# Substitutions on a nanobody facing a STAS domain: a question-and-answer handout

The target is a STAS domain-containing protein from Actinoplanes; the chain used here may be one domain of it. The binder is a nanobody, a single-domain antibody of 118 residues. Residues are numbered sequentially along each chain.

Target sequence: MVVERTPESCLRVQVTRTGPALVCIAVAGELDLDTAGVLAGRVRDALGLIQPDTMLLDLEKLEFIDVAGVRTLYELHAAAAAVDCTLVIRHAPRTTRWILSVLGLDELFALADRRQRHPEPGS

Starting binder sequence: QVQLQESGGGLVQPGGSLRLSCAASGSIFSNNNMGWYRQVPGKERELVATIFRNGGTYFADSARGRFTISRGNAKNTVYLQMNNLKPEDTAVYYCWSRKKGRSDESTWGQGTQVTVSS

The predicted pose of the binder on its target:
């Protein structure tokens, strides 16, 4: 049985400016084919209006993602890079990390984790 | 002192084309992202297109496919080529600029009127 859902109500996106050239985009709920347009719209608007150097995509509250959702993340990463903005992922849940690994995308987003860390406190 | 100067607006029939120009100081042109907003009386300004310092571009859905944006380095000028114009494109078009990383700081031109009417 297929249960119809309102796509926009299943995904919440909050855009917060956290530094001079840094935007945090917090994503909560479900990211799939039906909701990807909400995220894509918010990201494209931020790129055109705010023009940050870095977007931190915070997935801590992401409850679900499928292959279509991951494809959207990849496409948005490329769209940001095309206009000199680095999109990085933070706090991805274990299941999301596993899906990224299966699709060969974990290095694309895992490099952002290494860049987020300050060079070791003892450095 | 005027830092951005728009030109090229006018009256055109539906299906026609116009080319808007925005002349900038060398400092603004070299260091800033630039682009175009438009405003219909009684409505908020809406983004039309952005051209980034590195040459990348972004278009609003209403402009994508019909408009192009470019930089003319010899004249420190940004161009908006508008093709297949429609009555709903009628607005005052504003050139704008903003330094990368200064997202809430923008410089605006004085605007140029575009009217699409039969």
């Amino acid at each position: 049985m297929v249960v119809e859902r309102t796509p926009e109500s299943c995904l919440r996106v909050q855009v917060t400016r956290t530094g001079p050239a840094l935007v945090c985009i917090a994503v909560a709920g479900e990211l799939d084919l039906d909701t990807a347009g909400v995220l894509a719209g918010r990201v494209r608007d931020a790129l055109g209006l705010i023009q940050p150097d870095t977007m931190l995509l915070d997935l801590e509250k992401l409850e679900f993602i499928d292959v279509a959702g991951v494809r959207t993340l990849y496409e948005l990463h490329a769209a940001a890079a095309a206009v000199d903005c680095t999109l990085v992922i933070r706090h991805a849940p274990r299941t999301t990390r596993w899906i990224l690994s299966v699709l060969g995308l974990d290095e694309l987003f895992a490099l952002a984790d290494r860049r987020q860390r300050h060079p070791e406190p003892g450095s | 002192q005027v830092q951005l100067q728009e030109s090229g607006g006018g009256l055109v029939q539906p299906g026609g084309s116009l080319r808007l120009s925005c002349a900038a100081s060398g400092s603004i042109f070299s260091n800033n992202n630039m682009g175009w907003y438009r405003q219909v009386p009684g409505k908020e300004r809406e983004l039309v297109a952005t051209i980034f310092r590195n040459g990348g571009t972004y278009f609003a859905d209403s402009a994508r496919g019909r408009f192009t944006i470019s930089r003319g380095n010899a004249k420190n000028t940004v161009y908006l080529q508008m093709n297949n114009l429609k009555p709903e494109d009628t607005a005052v078009y504003y050139c704008w600029s903003r330094k990368k990383g200064r997202s809430d700081e923008s410089t605006w031109g004085q605007g140029t009127q575009v009217t699409v009417s039969s």

The site on the target combines helix residues (Arg44, Asp45, Leu47, Gly48, Leu49, Ile50, Ala82, Val83) with loop residues (Gln51, Pro52, Asp53, Asp84). It therefore offers greasy patches, a glycine with no side chain, and several acids. Target Arg17 lies close by.

In the starting model, binder Asn33 (CDR1) hydrogen-bonds target Gln51. From CDR2, Phe52 rests on target Gln51 and Val83, and Tyr58 on Arg44 and Gly48. From CDR3, Lys100 forms salt bridges with target Asp53 and Asp84.

Any effect on binding described here is a computer's prediction, and the structures are modelled too; nothing was measured. Each round tests substitutions on the reference, meaning the best design so far.

## Round 1: p.Thr50Leu + p.Phe59Glu + p.Trp96Ser

Is this triple variant expected to keep, gain or lose binding to the target, relative to the starting design?

Result: It is predicted to gain binding, and it becomes the reference.

In CDR2, Thr50 hydrogen-bonds the backbone of target Gly48; Leu50 instead lies against Gly48 and Gln51. Position 59, also CDR2, has no steady target contact before or after. In CDR3, Trp96 gives up its packing on Gln51, and Ser96 makes no steady contact. The nonpolar Leu50 may suit this surface, but the three substitutions arrive together, so none can claim the gain.

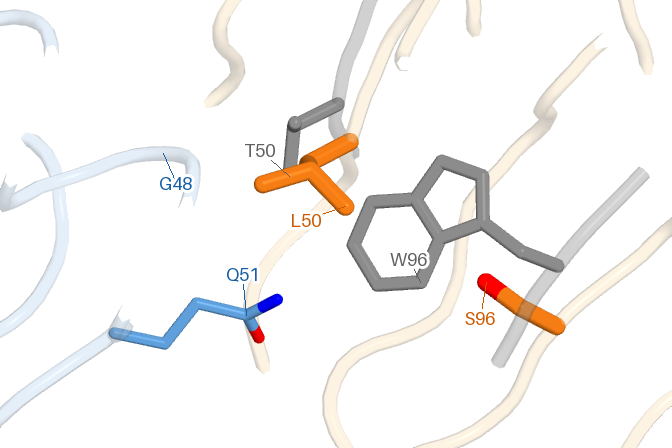
Binder p.Thr50Leu and p.Trp96Ser beside target Gly48 and Gln51, with the old side chains in gray, the new ones in orange and the target's residues in blue. Here and below, any dashes link polar atoms that lie close in one sampled model; only those that persist from model to model count as bonds in the text.

## Round 2: p.Gly56Arg + p.Gly101Phe + p.Asp104Leu

Is this combination favourable or unfavourable for binding?

Result: Neither; the prediction is about level, and the reference stays.

Arg56 (CDR2) settles on target Ala82 and Val83, which Gly56 only grazes. In CDR3, Phe101 has no more than a marginal touch on Asp53, while Leu104 gains packing on Pro20 in place of a slight contact with Arg17. Elsewhere, binder Tyr58 picks up a hydrogen bond to target Asp45, but binder Phe52 loses its packing on Gln51 and binder Asn54 its packing on Asp84. The gains and losses may roughly cancel.

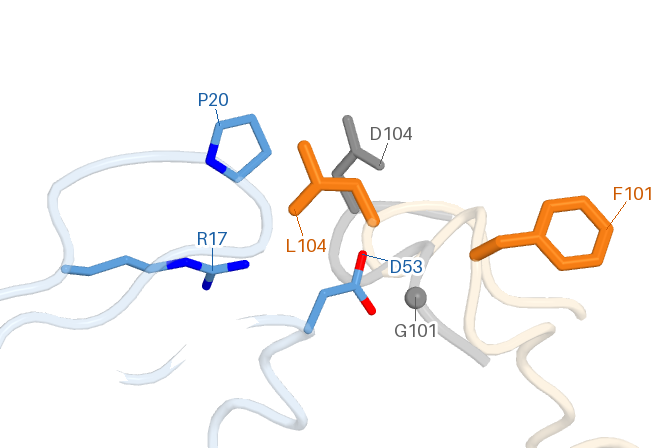
Binder p.Gly101Phe and p.Asp104Leu near target Arg17, Pro20 and Asp53, with the old binder laid onto the new pose.

## Round 3: p.Ser103Arg

Would swapping the reference for this variant improve the design against the target?

Result: No; the model predicts a large setback, and the reference is kept.

Ser103, in CDR3, hydrogen-bonds target Arg17 and packs on Ile50. With Arg103 the model no longer settles on a trustworthy arrangement, so there are no new contacts to read. A plausible reason is charge: a long, positive side chain now sits where the target already presents positive Arg17.

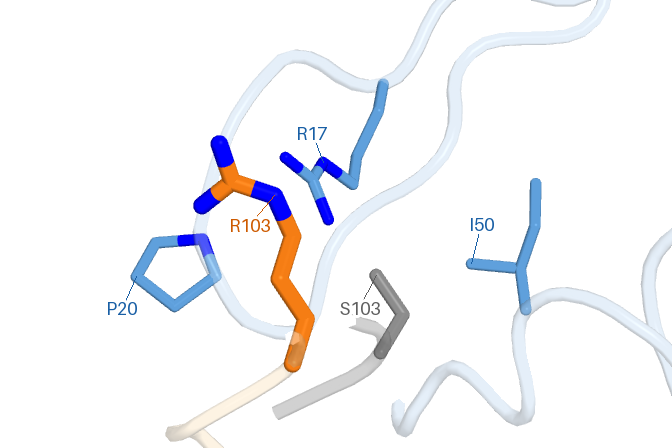
Binder p.Ser103Arg near target Arg17, Pro20 and Ile50, with the variant laid onto the earlier design's pose.

## Round 4: p.Thr57Ile

If this variant were built, would it beat the reference at binding the target?

Result: Most likely yes, according to the prediction; it becomes the new reference.

Position 57 is in CDR2, and both Thr57 and Ile57 make only a fleeting contact with target Val83. The one listed change is elsewhere: binder Arg98 gains a hydrogen bond to the backbone of target Ile50. Since this substitution is tested alone, the gain belongs to it, but its own contacts do not explain it.

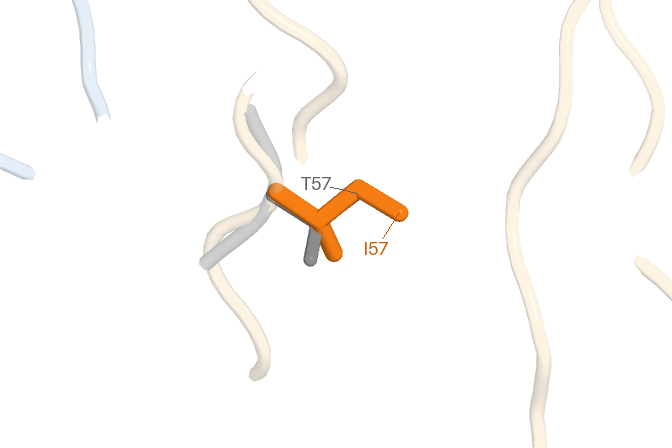
Binder p.Thr57Ile, with no target residue close enough to be drawn.

## Round 5: p.Asn54Gln + p.Arg102Pro + p.Glu105Ile

After this triple substitution, does binding to the target go down?

Result: No, it is predicted to stay about level. The reference does not change.

In CDR2, Asn54 packs on target Asp84; the longer Gln54 hydrogen-bonds Asp84 and also reaches Val83. Positions 102 and 105, in CDR3, have no steady target contact in either version. Binder Tyr58 gains a hydrogen bond to Asp45, yet Lys100 loses its salt bridge with Asp84, and Arg98 and Ser103 each lose a hydrogen bond to the target's backbone. Here too, gains and losses may offset each other.

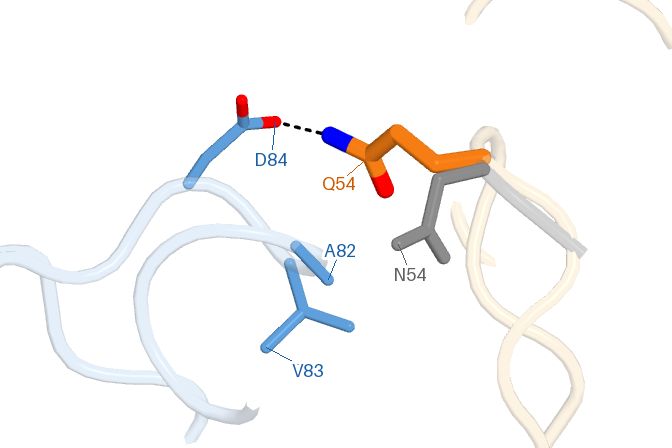
Binder p.Asn54Gln near target Ala82, Val83 and Asp84, with the old binder laid onto the new pose.

## Round 6: p.Phe52Met + p.Lys100Arg

True or false: relative to the reference, this pair would favor binding to the target.

Result: False; it is predicted to disfavor binding strongly. The reference stands.

Phe52 (CDR2) packs on target Gln51 and Val83, while Lys100 (CDR3) packs on Asp53 and forms salt bridges with Asp53 and Asp84. The variant yields no reliable pose. Arg100 keeps the positive charge, so charge alone does not account for the drop. Losing the aromatic ring at 52 may contribute, but the pair cannot be separated.

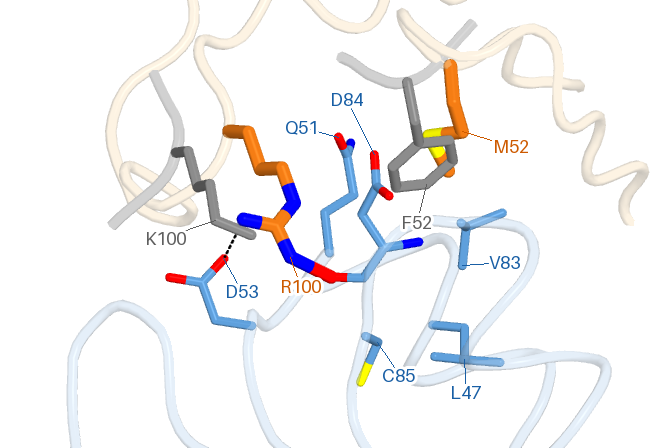
Binder p.Phe52Met and p.Lys100Arg near target Leu47, Gln51, Asp53, Val83, Asp84 and Cys85.

## Round 7: p.Leu50Thr + p.Lys99Leu + p.Ser103Ala

Is this variant expected to keep, gain or lose binding to the target?

Result: It is expected to lose binding, by a plain margin, so the reference remains.

Leu50 (CDR2) packs on target Gly48 and Gln51; Thr50 has just a hydrogen bond to Gln51. In CDR3, position 99 makes no steady contact either way. Ser103 hydrogen-bonds Arg17 and the backbone of Pro20 and Ile50, whereas Ala103 only brushes those residues. Alanine has no hydroxyl group to form such bonds, which may explain part of the loss.

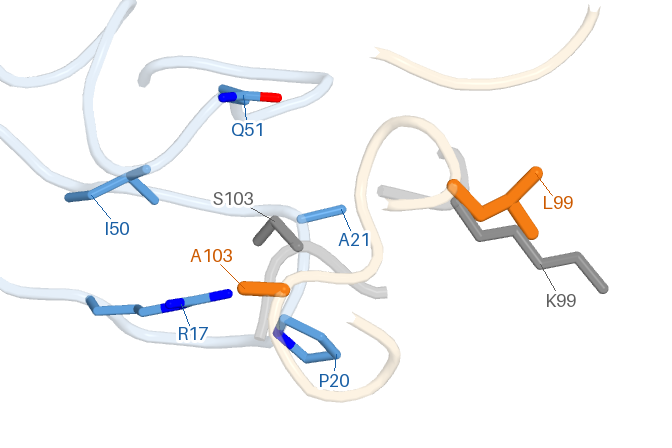
Binder p.Ser103Ala and p.Lys99Leu near target Arg17, Pro20, Ala21, Ile50 and Gln51.

## Round 8: p.Tyr58Arg

Is this single substitution favourable or unfavourable for binding?

Result: Unfavourable, with a large predicted loss. The reference is retained.

Tyr58, in CDR2, packs on target Gly48, with target Arg44 and Asp45 close at hand. Once it is Arg58, the predicted complex has no dependable pose. The change removes an aromatic ring and places a positive charge near positive Arg44, a likely source of trouble even with Asp45 nearby.

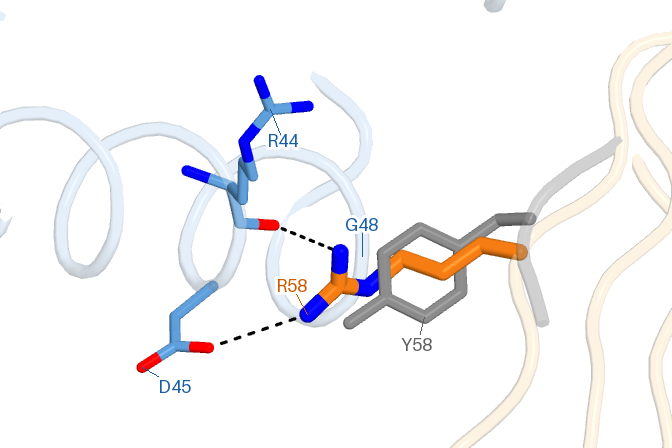
Binder p.Tyr58Arg near target Arg44, Asp45 and Gly48.

## Round 9: p.Lys100Asn + p.Gly101Tyr

Would swapping the reference for this pair improve the design?

Result: No; a severe setback is predicted, and the reference carries on.

Both positions are in CDR3. Lys100 has salt bridges with target Asp53 and Asp84, and the backbone of Gly101 hydrogen-bonds Asp53. The variant has no pose to rely on. Asparagine carries no charge, so it cannot replace those salt bridges, a probable part of the loss. The share due to Tyr101 is unknown.

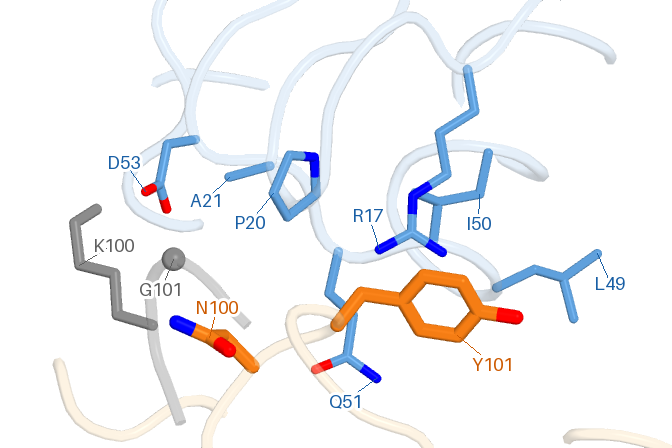
Binder p.Lys100Asn and p.Gly101Tyr near target Arg17, Pro20, Ala21, Leu49, Ile50, Gln51 and Asp53.

## Round 10: p.Asn54Gln + p.Gly56Val

If this pair were built, would it outperform the reference?

Result: Most likely yes, by prediction. It becomes the reference.

Both positions are in CDR2. Gln54 hydrogen-bonds target Asp84 and packs on Val83, where Asn54 packs on Asp84 alone. Val56 packs on Val83, which Gly56 merely grazes. Binder Tyr58 also gains packing on, and a hydrogen bond to, Asp45. Against this, Arg98 loses a hydrogen bond to the backbone of Leu49. Added nonpolar contact with Val83 may help, though credit cannot be divided between the two.

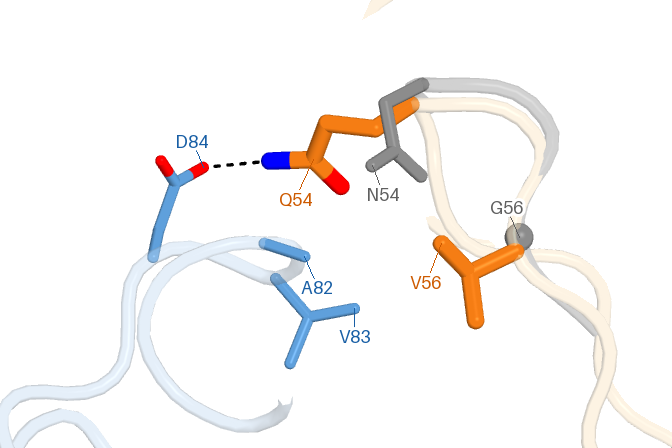
Binder p.Asn54Gln and p.Gly56Val near target Ala82, Val83 and Asp84, with the old binder laid onto the new pose.

## Round 11: p.Leu50Thr + p.Val56Gly + p.Ser103Ala

Does binding to the target go down after this triple substitution?

Result: Yes, the prediction falls sharply, and the reference is unchanged.

In CDR2, Leu50 packs on target Gly48 and Gln51, but Thr50 scarcely meets them; Val56 packs on Val83, but Gly56 has no steady contact. In CDR3, Ser103 has no steady contact in this reference, and Ala103 adds only marginal ones. Losing two nonpolar side chains from the interface is a reasonable explanation for the group's result.

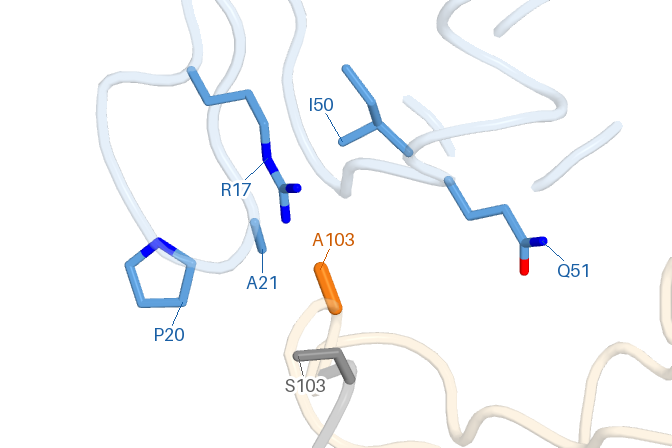
Binder p.Ser103Ala near target Arg17, Pro20, Ala21, Ile50 and Gln51.

## Round 12: p.Arg53Tyr + p.Arg98Tyr + p.Gly101Ala

True or false: relative to the reference, this triple variant would favor binding.

Result: False; a large loss is predicted. The reference holds.

Arg53 (CDR2) forms a salt bridge with target Asp84, which Tyr53 reduces to a hydrogen bond. In CDR3, Arg98 hydrogen-bonds the backbone of Ile50 and packs on Gln51; Tyr98 keeps only the packing. Gly101's backbone hydrogen bond with the backbone of Gln51 disappears in Ala101. Lys100 gains hydrogen bonds to the backbone of Pro52 and Val83, evidently not enough to compensate. Removing two positive charges from an acidic area may be costly.

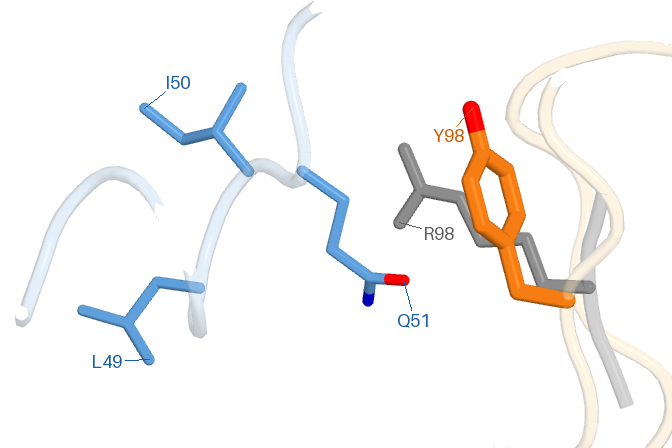
Binder p.Arg98Tyr near target Leu49, Ile50 and Gln51.

## Round 13: p.Gln54Thr

Is this variant expected to keep, gain or lose binding to the target?

Result: It is expected to keep it, at about the same level. The reference stays as it is.

Gln54, in CDR2, packs on target Val83 and hydrogen-bonds Asp84. Thr54 turns to Ala82, packing there and hydrogen-bonding its backbone. Binder Val56 also gains packing on Ala82, while binder Arg98 comes near the like-charged Arg17. One set of polar and nonpolar contacts seems to replace another.

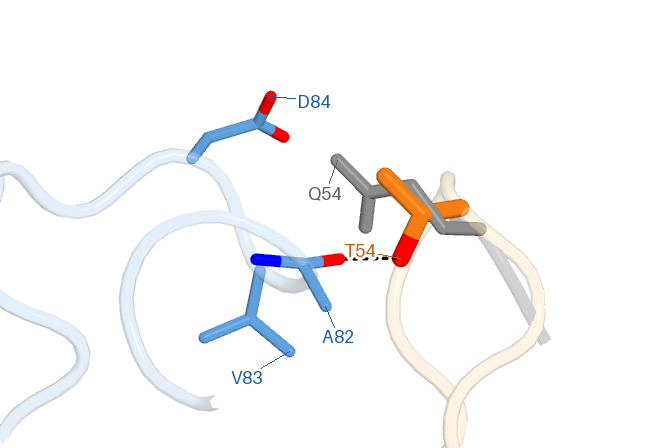
Binder p.Gln54Thr near target Ala82, Val83 and Asp84.

## Round 14: p.Asn31Gly + p.Arg102Pro + p.Glu105Ile + p.Ser106Asp

Is this four-part substitution favourable or unfavourable for binding?

Result: Favourable, by prediction; this variant becomes the reference.

Position 31 is in CDR1 and the others are in CDR3. None has a steady target contact before or after. Nearby, Lys100 gains a hydrogen bond to the backbone of target Gln51 and gives up packing on Asp84. These contacts do not really explain the improvement, and the four substitutions are not separated.

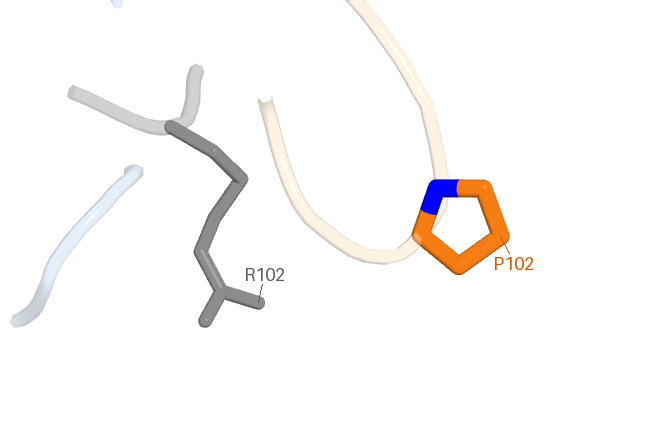
Binder p.Arg102Pro, with the old binder laid onto the new pose and no target residue close enough to be drawn.

## Round 15: p.Asn33Ser + p.Phe52Leu + p.Val56Ala

Would swapping the reference for this variant improve the design?

Result: No; it is predicted to be far worse, and the reference remains in place.

Asn33 (CDR1) hydrogen-bonds target Gln51, while Phe52 and Val56 (both CDR2) pack on Val83. The model finds no trustworthy pose for the variant. All three replacements are smaller, so weaker filling of the interface is a fair guess, but no single one can be blamed.

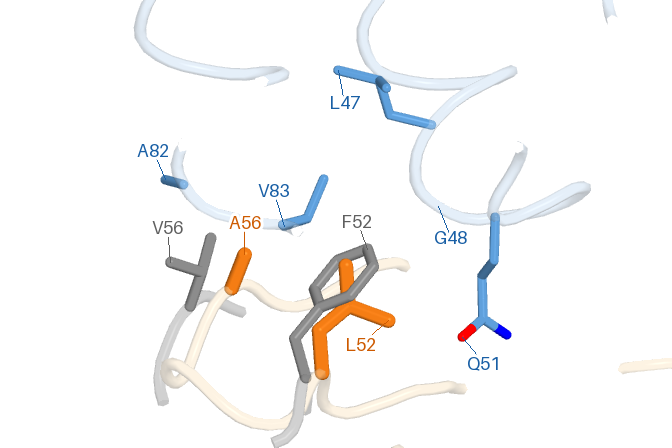
Binder p.Phe52Leu and p.Val56Ala near target Leu47, Gly48, Gln51, Ala82 and Val83.

## Round 16: p.Asn33His

If this variant were built, would it beat the reference?

Result: Probably not; it is predicted to fall plainly short, and the reference is kept.

Asn33, in CDR1, hydrogen-bonds target Gln51. His33 hardly meets Gln51, and binder Leu47 loses its packing on target Gly48. Histidine is polar too, so polarity alone is not enough; its larger ring may fit this spot less well.

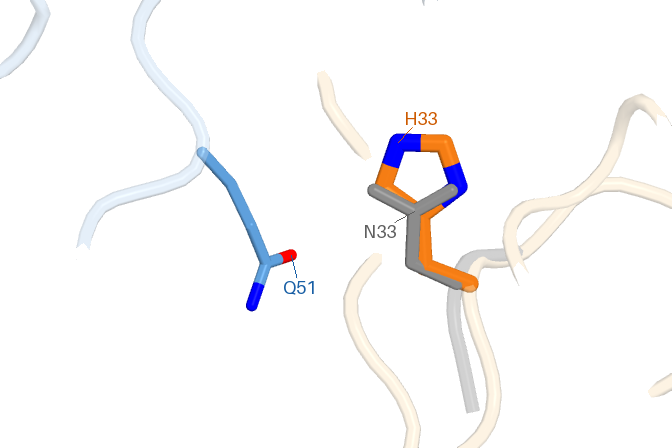
Binder p.Asn33His near target Gln51.

## The final design

The best design overall is the reference set in Round 14, which also includes the substitutions carried forward from Rounds 1, 4 and 10. It is predicted to be far better than the starting binder, with a confidently modelled interface.

Final binder sequence: QVQLQESGGGLVQPGGSLRLSCAASGSIFSGNNMGWYRQVPGKERELVALIFRQGVIYEADSARGRFTISRGNAKNTVYLQMNNLKPEDTAVYYCSSRKKGPSDIDTWGQGTQVTVSS

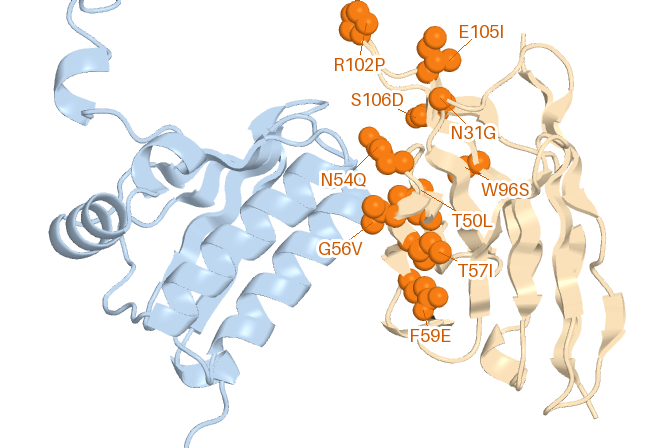
The whole final complex, with the target in pale blue, the binder in pale orange, and the side chains that differ from the start as orange spheres.

## What this target wants from a binder

The predictions favor a nonpolar CDR2 surface against target Gly48, Gln51 and Val83. Leu50, Phe52 and Val56 supply it. Variants that replace them with smaller, more polar or non-aromatic side chains fall short, though always in combination with other substitutions.

Two positions have clearer evidence, from single substitutions. Tyr58 should stay aromatic rather than become arginine near target Arg44. Asn33 should stay asparagine, as histidine loses the hydrogen bond to Gln51.

The target's acids favor positive partners: Arg53 for Asp84 and Lys100 for Asp53. At 100, neither arginine nor asparagine succeeds in the pairs tried, so lysine is the safer choice. Arg98 also looks worth keeping, though it is tested only within a group.

At 103, avoid arginine beside target Arg17; serine is the safer choice, with the evidence against alanine coming only from groups. Position 54 is more forgiving, since glutamine and threonine come out level.

Finally, look beyond direct contacts. Ile57 helps on its own while hardly meeting the target, and the group at 31, 102, 105 and 106 helps without any steady contact, for reasons the models leave open.